The target is a hypothetical protein from Vibrio.

Target sequence: MTFHTTRGNTMSDRQSVFREILTSYHAYADEPEKQRVMAVQSALEIIKADVAASGERKVYNIEQNMDKLSEYADAIQEALKKY

Starting antibody Fv, each chain numbered sequentially: VH: EVQLVESGGGLVQPGGSLRLSCAASGFTFSDFYMNWVRQAPGKGLEWVGEIKDKILSYTTHYAESVKGRFTISRDDSKNSLYLQMNSLKTEDTAVYYCARRKSYLELLLGLPDKSDPWGQGTTVTVSS VL: DIVMTQTPLSLSVTPGQPASISCKSSQSLEFLDGMQLLNWVLQKPGQSPQRLIYEASNRDSGVPDRFSGSGSGTDFTLKISRVEAEDVGVYYCMQSLSGFTFGQGTKLEIK

Backbone model:
């Protein structure tokens, strides 16, 4: 039961992995699909944080949210150009 | 150097209106969520409201005590934040500060943030 | 909304002695990867507020190392290892996960 895989899945390890993905965004400049995945993941976390923190209704229309997610990812990728 | 300069305060009667401004410099204003915070005489700091960035469509949120009376807006081209205060009450008497908050994107990026100064504030007095 | 509760509300400290202020939030202030969005702000007499600590434990530029912050989740502490006369003022904990919410403040005086 003490295999490295089990022991390496501490909360601290999982929590830091997402942040490392985002900070490495520009390291993947030659892999645009990976950069897009990072942008979409960031957009989802931002939406989640904003909805939870604001106390607003958490109702999502799946079709509208998919369209909005692409727009957010575009805006995030544009914003990341200055970094 | 990061600077925030509040202006537009003054004396108004109950029921009146007033518009506050906050001029920002020394940072990329459009990357931050912007907040109004107030402090009534002899009291603690109280959050008034927040406006998000372009990514979150400039959405606003307000403390319950000011909902429906106060409106926050921003103009990123002028590095400026505004607070429109309507239907003012004596309880709104306070020093008003603007303050920036890192966007969730900047938090995700893990960028260092070793300085975040406050301005001097602008005083609003609501009195008959 | 996130409620912040500070204790004590007032401290009177002999110069050179330590001080400790507790802050509790009504919900976790943890953002992704364990980042704690809790700040400590000092307002000296007659001055605007100034941030001392961000992300629970990081000192702002120019803040002396006698100030230290700790804690996670809902429980946070500010410690001053040796209080000096210039440390007088009102200390606020402030969450920055959703807008700002402040504790009631702790007034620190020299006795």

All structures and effects described here come from comparing computed models of the complex, and none has been measured.

## Trial 1

With heavy-chain L105F + light-chain L32D, the modelled interface improves. The pose shifts, and the new ring meets target F18 and I46, whereas heavy-chain L105 touched I76. Light-chain position 32 trades nonpolar contact with target F18 for a hydrogen bond to S12 and a salt bridge to R14. Either swap could be responsible, and both enter the parent sequence, the best design so far.

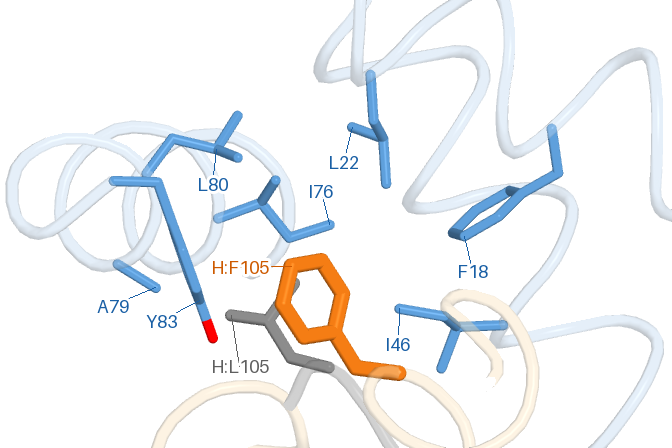
Heavy-chain L105F, with the old side chain in gray, the new in orange and target residues including F18, I46 and I76 in blue. Only one of the repeated predictions is pictured each time, with dashes for its possible hydrogen bonds; the text goes by what most predictions agree on, which may be fewer bonds.

## Trial 2

Heavy-chain L56V + L109E + G110N gives a far poorer predicted binder and is discarded. No reliable pose emerges. In the parent sequence, heavy-chain L56 touches target I46 and Y72, while heavy-chain L109 rests against target F18 and L22. Burying a carboxylate beside the latter pair is probably costly, although the other swaps may contribute.

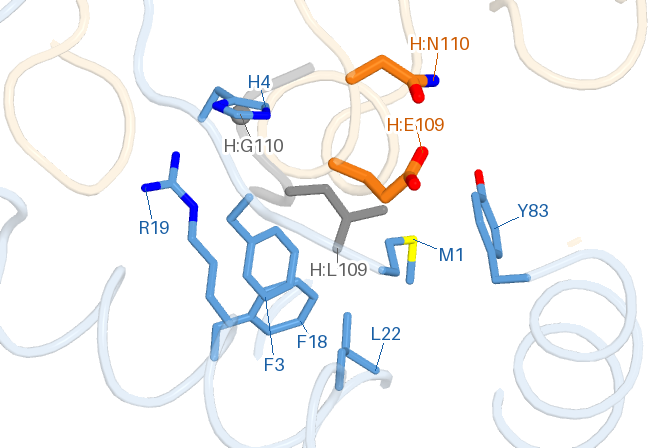
Heavy-chain L109E + G110N, overlaid on the parent pose near target F18, R19 and L22.

## Trial 3

Heavy-chain E106L + L111I + light-chain D33N is predicted to boost binding, and all three swaps are kept. The old residues made little or no contact. In a shifted pose, heavy-chain L106 and I111 meet target Y83, and light-chain N33 meets target R19. Heavy-chain D31 also gains packing and a hydrogen bond with target Y83, so better enclosure of that tyrosine is a plausible cause.

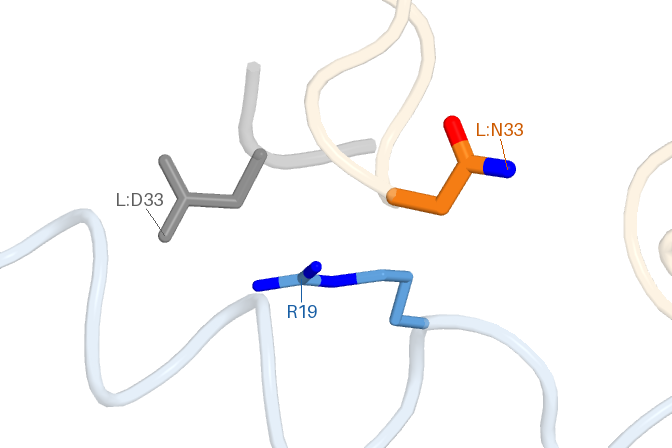
Light-chain D33N beside target R19, with the old binder overlaid on the new pose.

## Trial 4

Predicted affinity decreases sharply with heavy-chain K52H + Y104E + F105L, and the parent sequence stays. The variant cannot be placed reliably. Heavy-chain K52 formed a salt bridge with target D50, which a mostly neutral histidine is unlikely to preserve. Heavy-chain Y104 covered target I46, A49 and D50, where glutamate could be repelled. Heavy-chain F105 had settled among target L22, I76, A79, L80 and Y83, a patch that leucine may underfill.

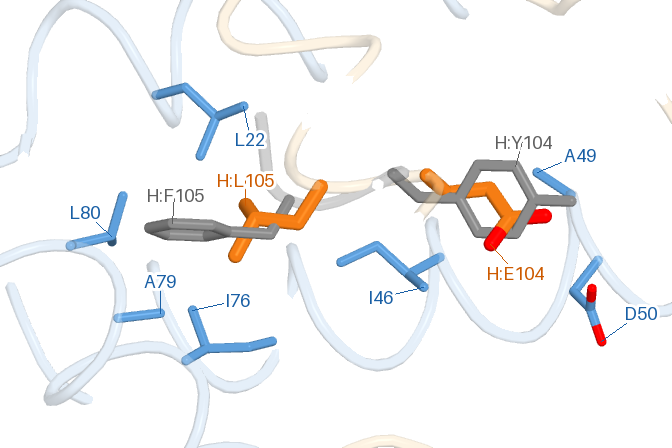
Heavy-chain F105L + Y104E with target L22, I46, D50 and I76.

## Trial 5

The heavy-chain L56H + L109D variant is predicted to bind much more weakly and is dropped. It has no dependable pose. Heavy-chain L56 lay against target I46 and D50, and heavy-chain L109 against target L22 and Y83. As in trial 2, an acid probably suits position 109 poorly, but both trials also alter position 56, so the effects cannot be separated.

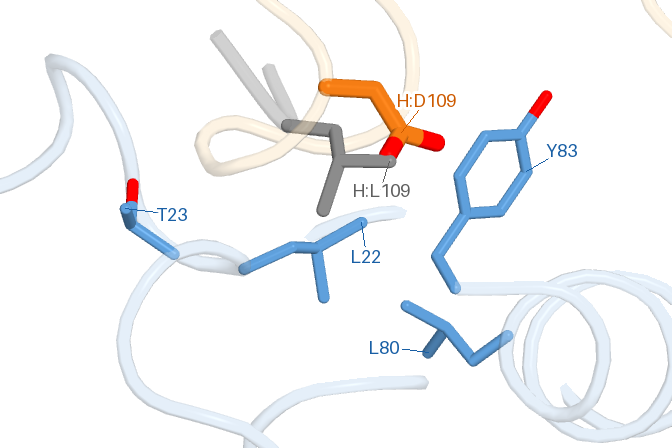
Heavy-chain L109D, overlaid on the parent pose near target L22, L80 and Y83.

## Trial 6

Heavy-chain F105L + light-chain N33S is predicted to diminish binding, so neither swap is kept. The pose shifts, and leucine retains only target I76 from the broad patch that phenylalanine covered. The shorter serine loses contact with target R19, and the salt bridge from light-chain D32 to target K48 disappears. Both smaller side chains appear to sacrifice useful reach.

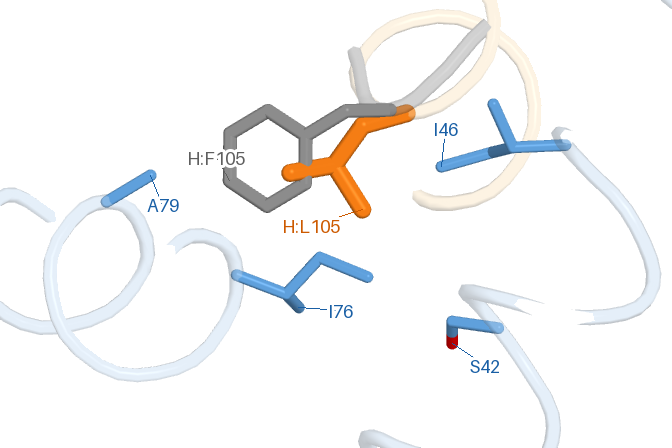
Heavy-chain F105L near target I46, I76 and A79, with the old binder overlaid on the new pose.

## Trial 7

The modelled interface deteriorates with heavy-chain F105L + L108M, and the pair is set aside. Methionine keeps target S42 and I46 while exchanging I21 and E45 for F18 and L22. Heavy-chain L105, however, only grazes its hydrophobic neighbours. Since methionine stays well engaged, the missing ring is the likelier cause.

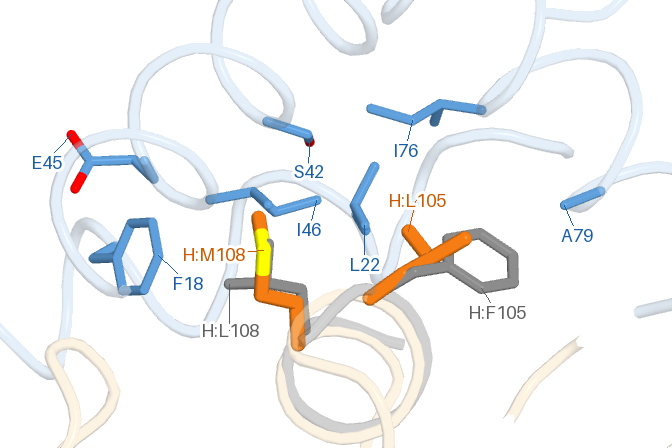
Heavy-chain L108M + F105L with target F18, L22, I46 and I76.

## Trial 8

Heavy-chain I55Y + L56N makes a much poorer predicted binder and is rejected. Its placement is uncertain, leaving only the old contacts as a guide. Heavy-chain I55 fitted against target A75 and I76, where tyrosine may be too bulky. Asparagine at the next position would offer a polar amide to target I46 in place of a hydrocarbon.

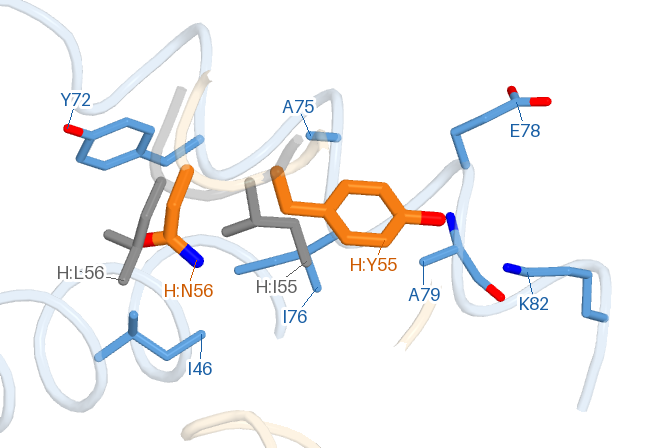
Heavy-chain I55Y + L56N, overlaid on the parent pose near target I46, A75 and I76.

## Trial 9

With heavy-chain L108D + light-chain F31W, predicted affinity decreases greatly, and the parent sequence stands. No convincing pose is found. Heavy-chain L108 sat among target I21, S42, E45 and I46, so aspartate would bring charge to a partly hydrophobic site that already holds an acid. Tryptophan may also crowd target A49, which light-chain F31 touched.

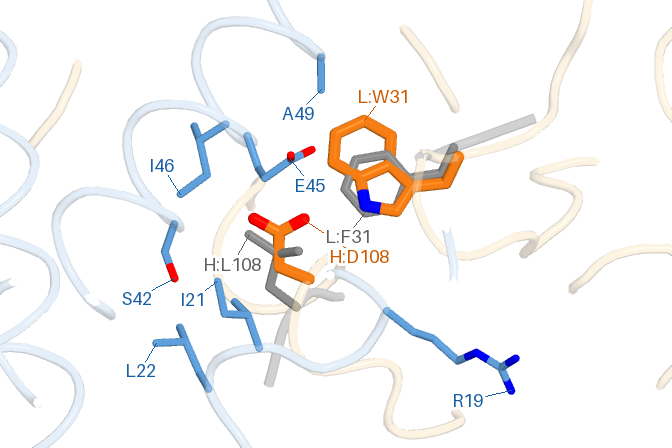
Heavy-chain L108D + light-chain F31W, overlaid on the parent pose near target E45, I46 and A49.

## Trial 10

Heavy-chain I55V + I111G + light-chain D32L is predicted to diminish binding severely and is not adopted. Valine preserves the contacts with target A75 and I76, but glycine has no side chain to offer target Y83. Light-chain L32 still touches target E45 yet cannot form the salt bridge to K48. These losses seem to outweigh any relief of repulsion from target E45.

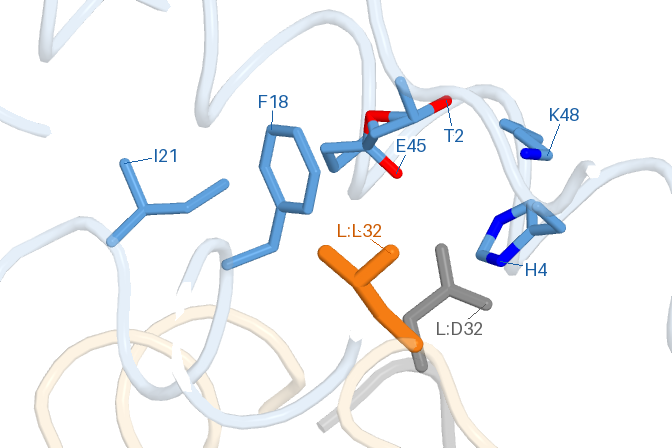
Light-chain D32L with target E45 and K48.

## Trial 11

The heavy-chain Y104M + light-chain F31L + D32E variant is predicted to bind more weakly and is dropped. In a shifted pose, methionine keeps target I46 and A49 but loses D50, and light-chain L31 no longer reaches target A49. Light-chain E32 remains near the like charge of target E45 without bridging to K48, suggesting that an acid's placement matters as well as its charge.

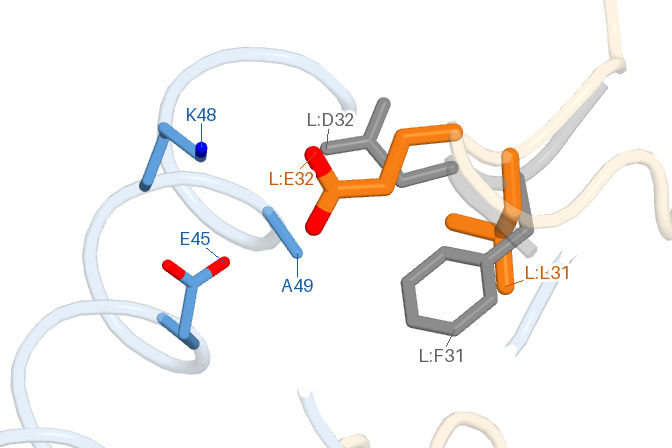
Light-chain D32E + F31L near target E45, K48 and A49, with the old binder overlaid on the new pose.

## Trial 12

After heavy-chain I55M + Y104W + light-chain S98V, the modelled interface deteriorates markedly, and nothing is carried forward. Tryptophan gains a hydrogen bond to target D50, methionine trades target A75 for I46, and valine only brushes target A53. The pose shifts, separating heavy-chain F105 from target L22 and heavy-chain L56 from target I46. The added bulk may win local contacts at the expense of the wider fit.

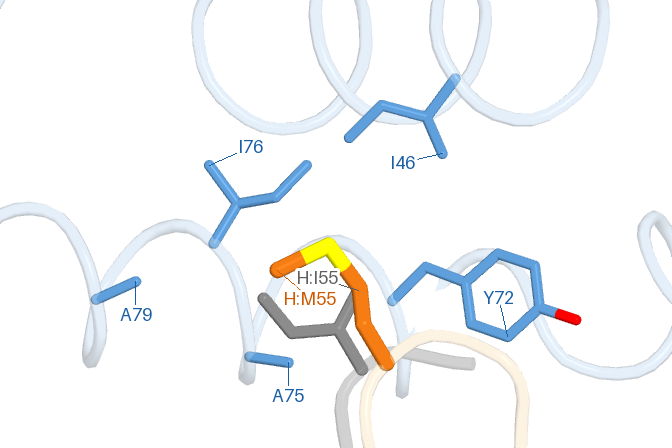
Heavy-chain I55M with target I46, A75 and I76.

## Trial 13

Heavy-chain I55M + light-chain Q27W + N33W yields a poorer predicted binder, leaving the parent sequence in place. Methionine retains target A75 and I76. Light-chain W27 reaches target A52, while light-chain W33 meets target Q15 and S16 instead of R19. As the pose moves, heavy-chain T28 and D31 lose their packing against target K82 and Y83, respectively, which may cost more than the tryptophans add.

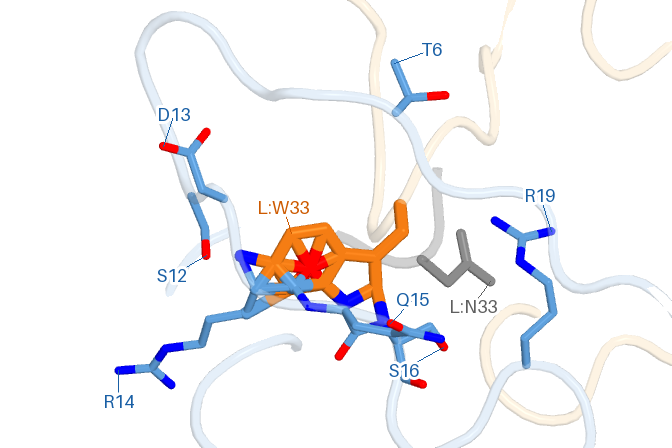
Light-chain N33W near target Q15, S16 and R19, with the old binder overlaid on the new pose.

## Trial 14

Predicted affinity decreases with heavy-chain I55M + F105M, and both swaps are discarded. Heavy-chain M55 moves to target I46 and Y72, with a backbone hydrogen bond to the latter. Heavy-chain M105 holds target I76 and A79 but loses L22, L80 and Y83. Like leucine, methionine seems unable to cover this patch as a flat ring does.

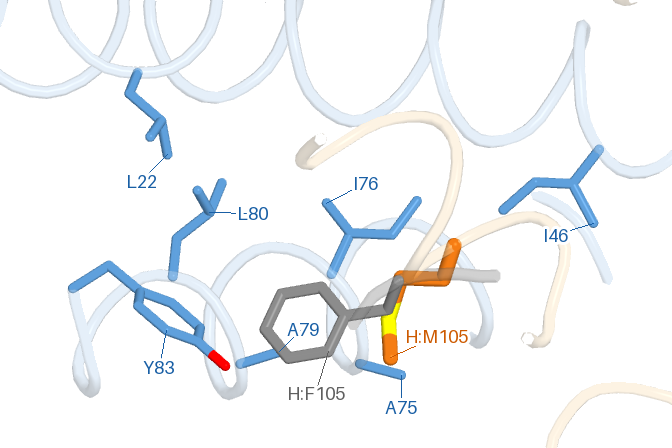
Heavy-chain F105M with target L22, I76, A79, L80 and Y83.

## Trial 15

The heavy-chain S30D + K52R + L107Y variant is predicted to bind more tightly and becomes the parent sequence. Aspartate turns a hydrogen bond with target K82 into a salt bridge, arginine maintains the bridge to target D50, and tyrosine only skims target R19 and E20. Heavy-chain L108 also gains backbone-to-backbone hydrogen bonds with target I21 and L22. Better charge pairing and a better seated loop could both contribute.

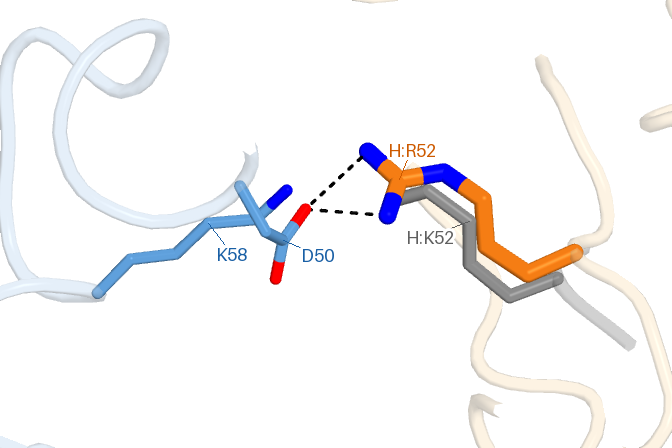
Heavy-chain K52R with target D50 and K58.

## Trial 16

Heavy-chain L108W + light-chain F31Y + M35F is predicted to diminish binding greatly and is rejected. Tryptophan touches only target I21, giving up leucine's backbone hydrogen bonds and its fit against target L22, S42, E45 and I46. Heavy-chain F105 also loses target L22 and I76. Light-chain Y31 keeps target A49 and light-chain F35 stays peripheral, so an oversized residue at heavy-chain position 108 is the likeliest explanation.

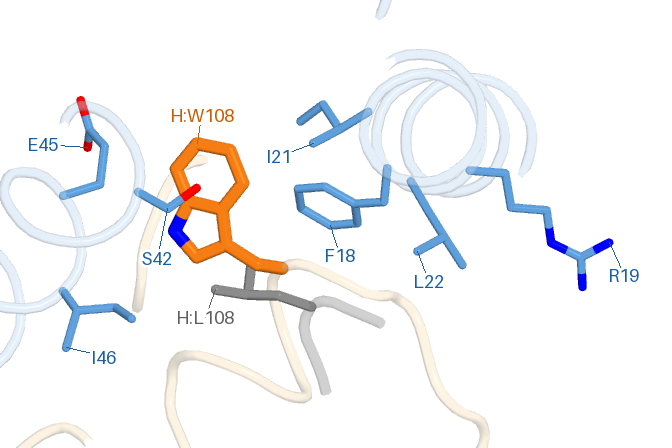
Heavy-chain L108W with target I21, L22, S42, E45 and I46.

## Trial 17

With heavy-chain Y104F + Y107H + light-chain N33R, predicted affinity is essentially unchanged, and the parent sequence is retained. Phenylalanine keeps target I46 and A49 but loses D50, while histidine and arginine make only glancing contacts. Light-chain D32 exchanges its bridge to target K48 for contacts with R19 and E20. The hydroxyl of heavy-chain Y104 may be dispensable, or gains elsewhere may mask its loss.

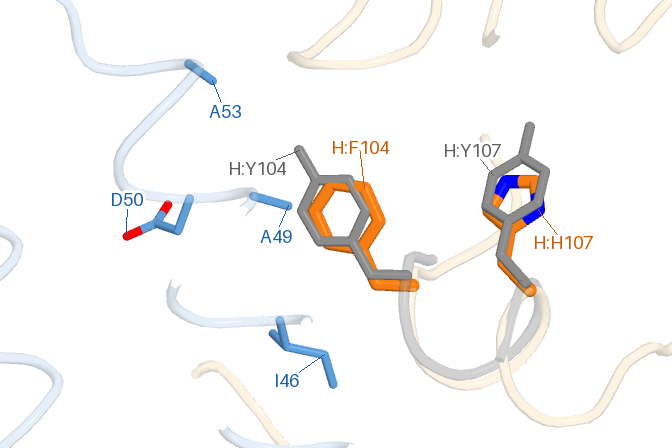
Heavy-chain Y104F + Y107H with target I46, A49 and D50.

## The resulting design

The best design, from trial 15, carries heavy-chain S30D + K52R + L105F + E106L + L107Y + L111I and light-chain L32D + D33N. It is a far better predicted binder than the starting antibody, with an interface modelled at moderate confidence.

Final sequence: VH: EVQLVESGGGLVQPGGSLRLSCAASGFTFDDFYMNWVRQAPGKGLEWVGEIRDKILSYTTHYAESVKGRFTISRDDSKNSLYLQMNSLKTEDTAVYYCARRKSYFLYLLGIPDKSDPWGQGTTVTVSS VL: DIVMTQTPLSLSVTPGQPASISCKSSQSLEFDNGMQLLNWVLQKPGQSPQRLIYEASNRDSGVPDRFSGSGSGTDFTLKISRVEAEDVGVYYCMQSLSGFTFGQGTKLEIK

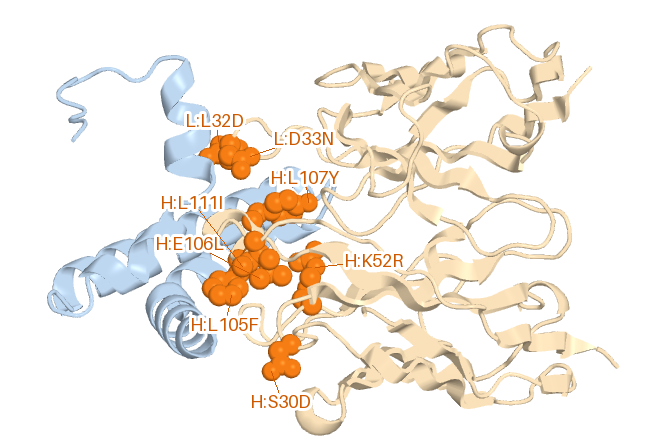
The final complex, with the target in pale blue, the binder in pale orange and side chains that differ from the start as orange spheres.

## What the predictions favor

Because the swaps came in groups, preferences at single positions are inferences. The predictions favor a hydrophobic heavy-chain CDR3 with carefully sized side chains. Phenylalanine at 105 spans target L22, I76, A79, L80 and Y83, and leucine at 108 fits against target L22, S42, E45 and I46. In the same loop, tyrosine or perhaps phenylalanine at 104 covers target I46 and A49, while leucine at 109 and isoleucine at 111 meet target Y83. Aliphatic residues at heavy-chain 55 and 56 and phenylalanine at light-chain 31 extend the nonpolar surface.

Around this core, the models favor complementary charges: acids at heavy-chain 30 and 31 for target K82, a base at heavy-chain 52 for target D50, and aspartate at light-chain 32 near target K48.

The predictions argue against acids at heavy-chain 104, 108 or 109, polar residues at heavy-chain 56, and removing the ring at heavy-chain 105 or the side chain at heavy-chain 111. Extra bulk also calls for caution, since every variant that introduces tryptophan is a poorer predicted binder, even when it makes new contacts.